Client: The target is a PKD domain-containing protein from Hymenobacter: MRPPFLFRPAMLATGILLFAACSKKPEACFSVDKGSLSTKVNEEIQLNATCSNDADSYAWEYGDGAIEAGAIVKHKYVRAGTYTVKMTAKGDGKSDTASKEVVIQ

The starting nanobody, numbered sequentially, is: QVQLAESGGGLVQPGGSLRLSCSASGGIDSLLIEGWYRQAPGKQRELVASILVDEGSTTNYADSVKGRFTISRDNVEKRVYLEMNNLKPEDTAVYYCNALDDDDIYWGQGTQVTVSS

Predicted starting complex, target first:
């Protein structure tokens, strides 16, 4: 009940290998370009996600109720506290996340 | 233009349960994250739960709701749900669903949840 052996193994093996080599999961990465993750109320920080790999869009959850899209973003916290900033890098229907703690005094 | 609408809020006693629903319409093909936020009077809006719009559908929860609340997404009906169990007076707030794409943030009108004996 098998199809002709000569056609099936060659095409399937070649297709699987090529298909697998083209499938990439993003690698999330971000840094603070300006300011610091330990700073004061109302001081602006700049976050940069361009160190990420295999991503074409970026989302930020700042931990204070604010969110934003973009590879390079600016934010300031208006209340003292400890926040978790989370960045999601998305590409080809897949995503990866990175997060850092922000301490605002 | 994406439009979001919440439903399922109301008044409930401590220990009770509610299920919030958020429907989305418009061009939502490039969404990155959907979620629920809440805001009590005089307080900053805070994350309750979020869900990634990807094949893994990874979720994120505020510490104060872990184990009590569950976010889920129906990709066919384009709805996001928040199952809220074991509700406490401190859960009283206006609950907003939201969606983020790579250009814009969209917010619903909000639905009131009140937990009171």

Consultant: Every structure and outcome here is a computed prediction, with no lab measurement behind it.

Client: The first candidate makes the nanobody replacements S50P and L100N. S50 in CDR2 hydrogen-bonds to target E61, and L100 in CDR3 rests against target A59, E68 and A69. Might it bind more poorly?

Consultant: Yes, much poorer binding is expected, with no reliable pose. Proline lacks serine's hydroxyl and asparagine brings polarity to a largely nonpolar contact, so either could be responsible.

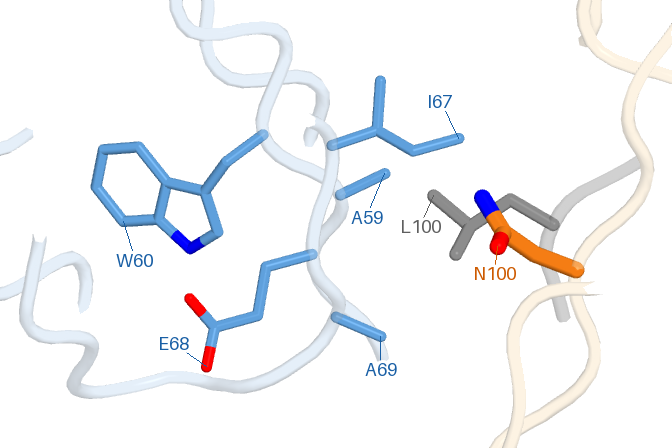
L100N overlaid on the earlier pose near target A59, E68 and A69, with the old side chain gray, the new orange and the target blue. Only one of the repeated predictions is pictured each time, with dashes for its possible hydrogen bonds; only those that persist from model to model count as bonds in the text.

Client: True or false: L100F alone, changing that same contact, would outperform the parent sequence.

Consultant: False, it is predicted to underperform badly. The nanobody has no dependable placement; perhaps the ring fits poorly with this set of neighbors.

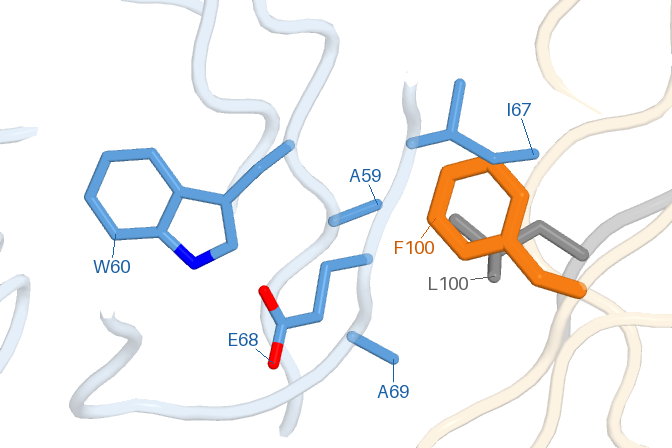
L100F beside target A59, I67, E68 and A69.

Client: L31 in CDR1 hydrogen-bonds through its backbone to target K90. How does L31Y alter the interaction?

Consultant: The predicted interaction is diminished, and the pose becomes uncertain. Tyrosine has the same backbone, so that bond alone doesn't explain it.

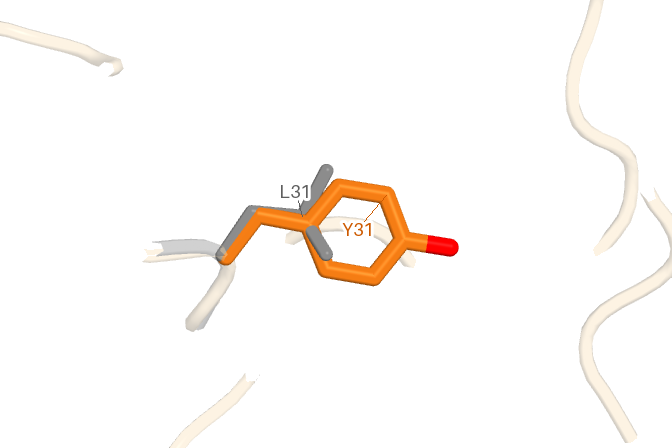
L31Y, with no target residue near enough to draw.

Client: L52 in CDR2 lies against target T88. Would L52I help or hurt?

Consultant: It should help, and this becomes the parent sequence. I52 keeps T88, while binder D54 adds packing with target S95 and binder L100 with target I67. Isoleucine's branching may seat the nanobody better against these strands.

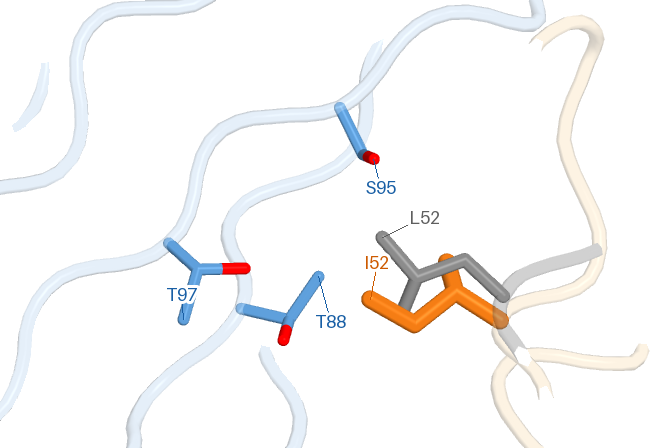
L52I near target T88, S95 and T97.

Client: Next come L32F, I33L and E55D. In CDR1, L32 touches target S57, A59 and K90, and I33 touches target A59 and E61. E55 in CDR2 meets target G93 and K94, bonding to G93 backbone to backbone. Is affinity gained or lost?

Consultant: Predicted affinity falls sharply, and no trustworthy pose emerges. The replacements are chemically modest, and this candidate cannot separate their effects.

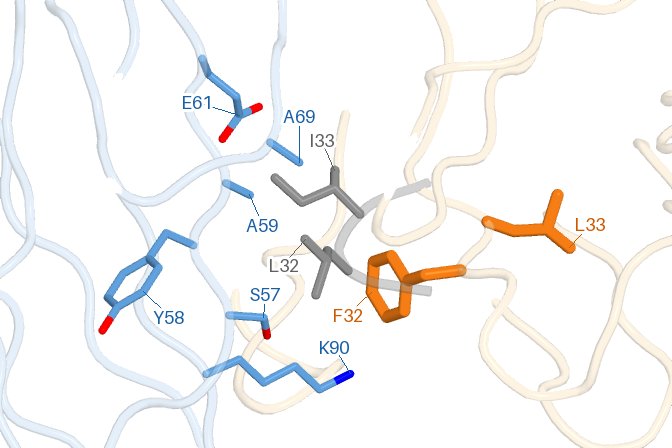
L32F and I33L overlaid on the earlier pose near target S57, A59, E61 and K90.

Client: Does L32F by itself, at that contact with target S57, A59 and K90, improve affinity?

Consultant: No, modelled affinity is about steady, so the parent sequence stays. The ring also reaches target Y58 and T88, but binder L31 loses its bond to K90, I33 leaves target E61 and I52 leaves T88. Gains and losses seem to cancel.

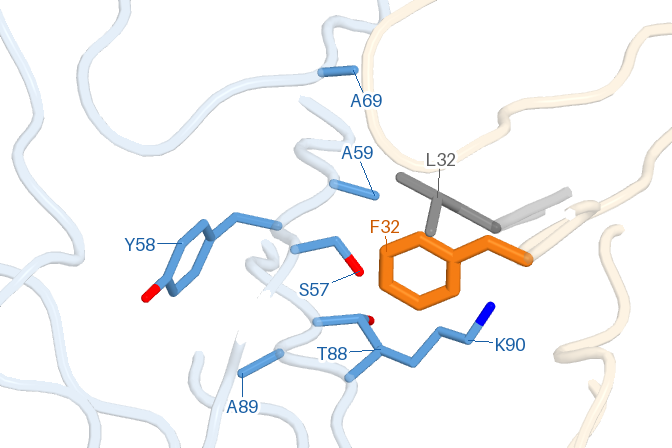
L32F among target S57, Y58, A59, T88 and K90.

Client: Take E55D with D102E. E55 adjoins target G93 and K94, while D102 in CDR3 only grazes target S57 and A69. Might this bind more poorly?

Consultant: Yes, far more poorly by prediction, without a credible pose. Both keep their charge, so side-chain length may matter. E55D has now appeared in two steep losses, though never alone.

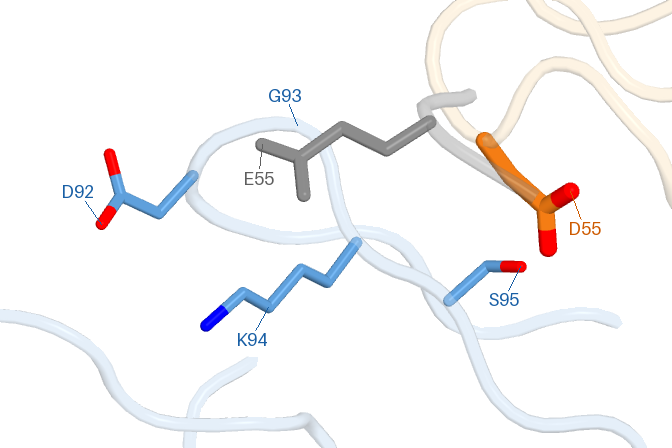
E55D overlaid on the earlier pose near target G93, K94 and S95.

Client: I105 in CDR3 leans on target I67. True or false: I105L would outperform the parent sequence.

Consultant: True in the predictions, and it is carried forward. L105 touches the same I67, so the contacts don't explain the gain; a subtler nonpolar fit might.

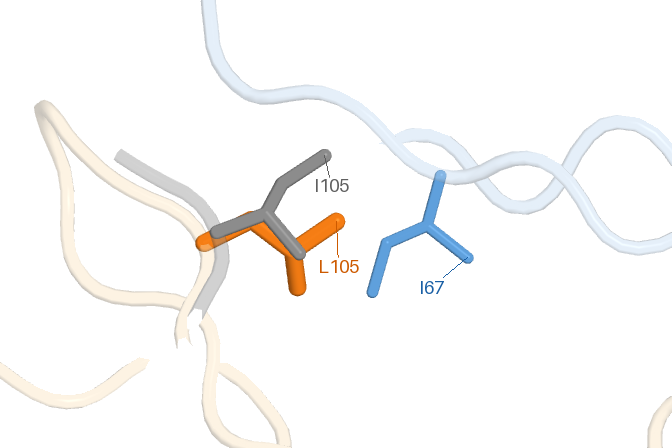
I105L next to target I67.

Client: Now combine L32F, L100F and D104E. L32 touches target S57, A59 and K90; L100 touches target A59, I67, E68 and A69; D104 in CDR3 has no consistent contact. What happens to the interaction?

Consultant: It is predicted to be enhanced, and all three enter the parent sequence. F32 adds target Y58, T88 and A89, F100 keeps leucine's partners, and E104 brushes target A69. Binder S30 takes over L31's backbone bond to K90. Neither phenylalanine helped alone earlier, so their value probably depends on each other, on E104 or on the intervening replacements.

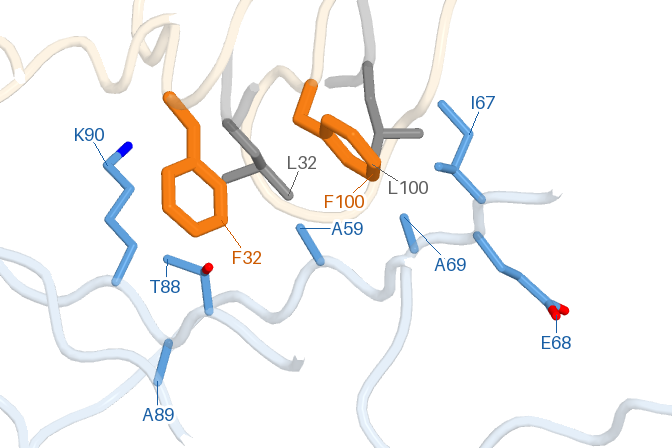
L32F and L100F against target A59, I67, E68, T88 and K90.

Client: Consider L31S with D102E. L31 now scarcely reaches target K90. D102 forms a salt bridge with K90 and a hydrogen bond to target S57, close to the like-charged target D56. Help or hurt?

Consultant: It should hurt greatly, leaving no reliable pose. A longer acid may misalign those bonds, though L31S could also contribute.

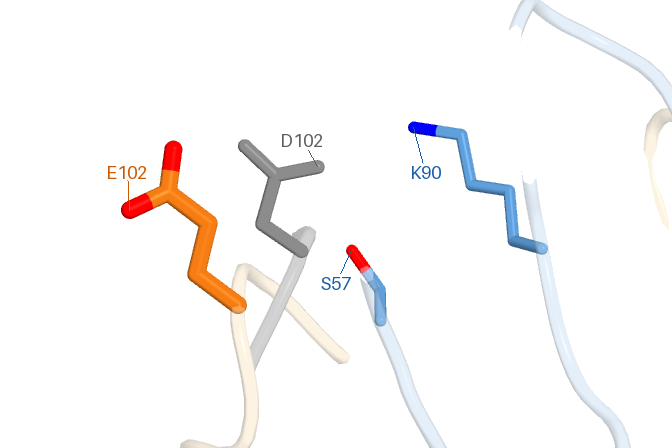
D102E overlaid on the earlier pose near target S57 and K90.

Client: Another candidate has I33H, D54T and F100W. I33 touches target T88, D54 hydrogen-bonds to target S95, and F100 covers target A59 and I67 to A69. Does it gain or lose affinity?

Consultant: It loses a great deal of predicted affinity. Yet H33 adds a hydrogen bond to target E61, T54 keeps S95 and adds target K94, and W100 retains its partners. Elsewhere, binder F32 loses target Y58 and A89, and binder D103 loses a bond to Y58's backbone. The bulkier rings may displace their neighbors.

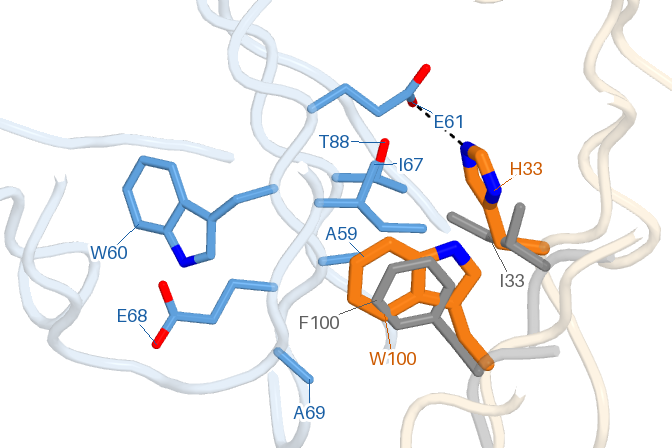
F100W and I33H near target A59, E61, I67 and T88.

Client: What about S30N, L31F and L105E? In CDR1, S30's backbone bonds to target K90 and L31 grazes it, while L105 rests on target I67. Does affinity improve?

Consultant: No, computed affinity drops steeply and the placement is unresolved. A charge against nonpolar I67, near acidic target E68, is a plausible cause, but the CDR1 replacements may share the blame.

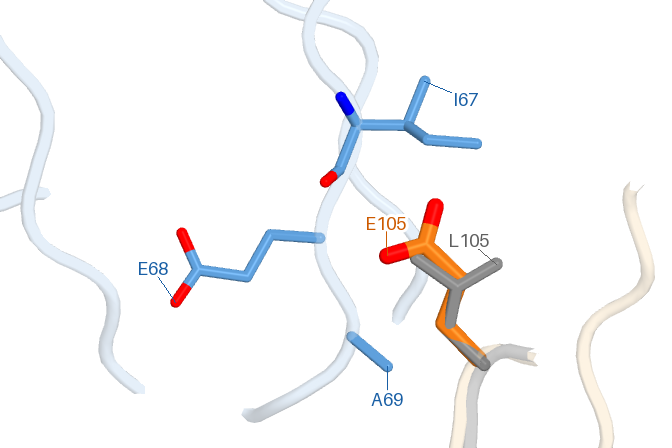
L105E overlaid on the earlier pose near target I67, E68 and A69.

Client: Then D29S and L105A. D29 in CDR1 has no lasting contact, and L105 sits on target I67. Might binding be poorer?

Consultant: No, it is expected to be better, and both are kept. S29 still has no steady partner, A105 touches target I67 and E68, and binder framework R45 gains a backbone bond to target G65, although S30's bond to K90 disappears. The smaller side chain may allow a closer approach, or removing D29's charge may help.

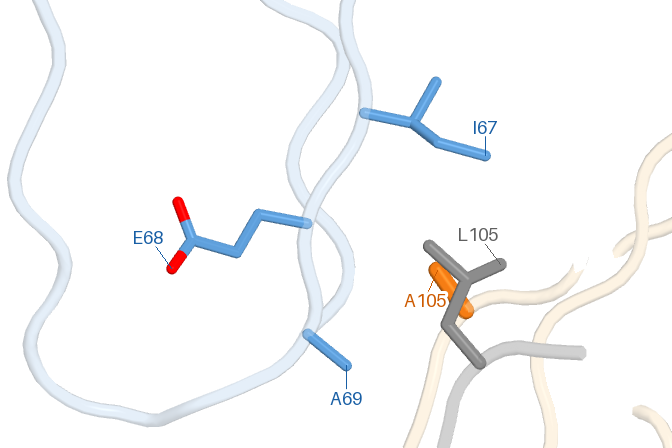
L105A beside target I67, E68 and A69.

Client: In CDR3, F100 now lies against target A59, E61, I67 and E68, D103 skims target A69, and Y106 skims I67. True or false: F100V, D103G and Y106Q together would outperform the parent sequence.

Consultant: False, they are predicted to fall far short. V100 keeps only A59, G103 still skims A69, and Q106 has no stable contact. Binder D102 also loses its bonds to target S57 and K90. Less packing and a looser loop could both contribute.

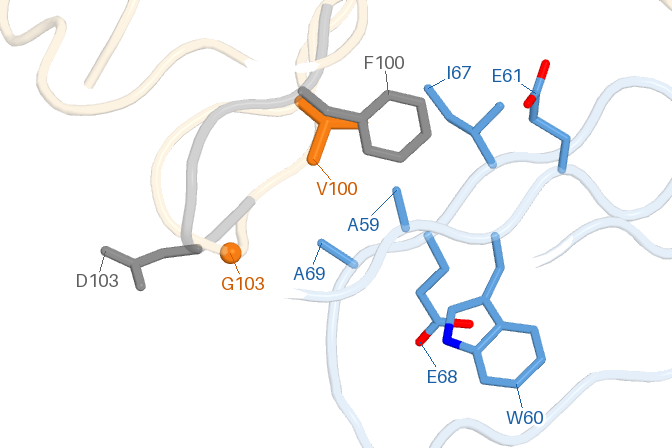
F100V and D103G near target A59, E61, I67 and A69.

Client: How do I33L, G56S and E104D alter the interaction? I33 touches target T88, binder G56 in CDR2 has no regular partner, and E104 brushes target A69.

Consultant: The modelled interaction is enhanced, making this the parent sequence. L33 only grazes target A59, E61 and T88, while the other two positions change little in their contacts. Binder F32 regains T88, and D54 now bonds to target S95's backbone. These shifts don't clearly explain the gain or single out a replacement.

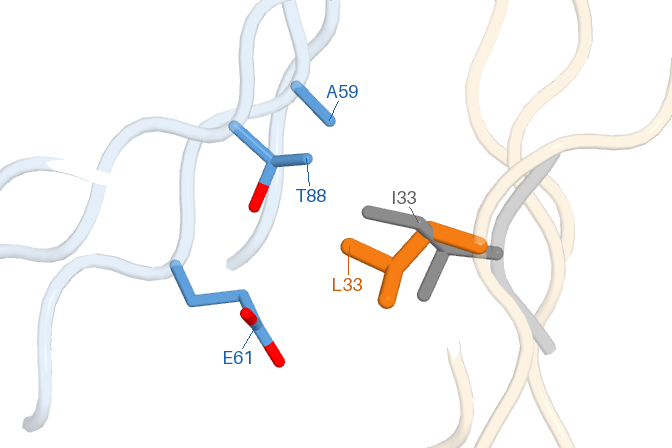
I33L near target A59, E61 and T88.

Client: F32 rests on target S57, A59, T88 and K90. Would F32T help or hurt?

Consultant: It is predicted to hurt severely, with no convincing pose. Threonine is probably too small and polar for a surface that leucine and phenylalanine can both cover.

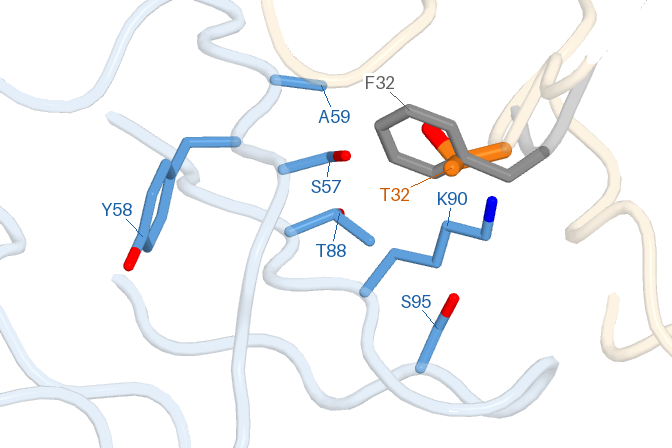
F32T overlaid on the earlier pose near target S57, A59, T88 and K90.

Client: Which design is best overall?

Consultant: The one carrying D29S, L32F, I33L, L52I, G56S, L100F and L105A, with D104 restored. It has a confidently modelled interface and is predicted to bind far better than the start.

Its sequence is: QVQLAESGGGLVQPGGSLRLSCSASGGISSLFLEGWYRQAPGKQRELVASIIVDESSTTNYADSVKGRFTISRDNVEKRVYLEMNNLKPEDTAVYYCNAFDDDDAYWGQGTQVTVSS

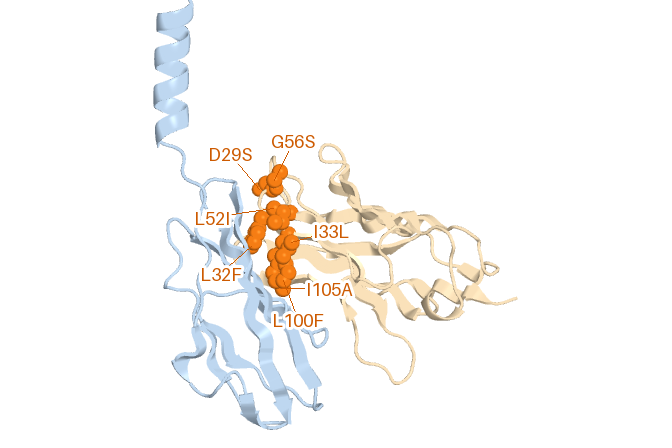
The final complex, target pale blue and binder pale orange, with side chains that differ from the start as orange spheres.

Client: What does this target want from a binder?

Consultant: The predictions favor nonpolar cover across its strands. Binder position 32 needs a large hydrophobic side chain over target S57, A59, T88 and K90. Phenylalanine at 100 covers target A59, E61, I67 and E68, but only suits some backgrounds. Isoleucine is preferred to leucine at 52, and the best design has a small nonpolar residue at 105, sharing target I67 with binder Y37, N98 and W107.

Polar contacts complete the interface: binder D102 with target S57 and K90, D54 with target S95's backbone, Y37 with target E61, and R45 with target G65.

The predictions argue against threonine at 32 and tyrosine at 31. More tentatively, since these appear only in combinations, avoid proline at 50, asparagine, valine or tryptophan at 100, a charge at 105, and changing the length of the acids at 55 and 102.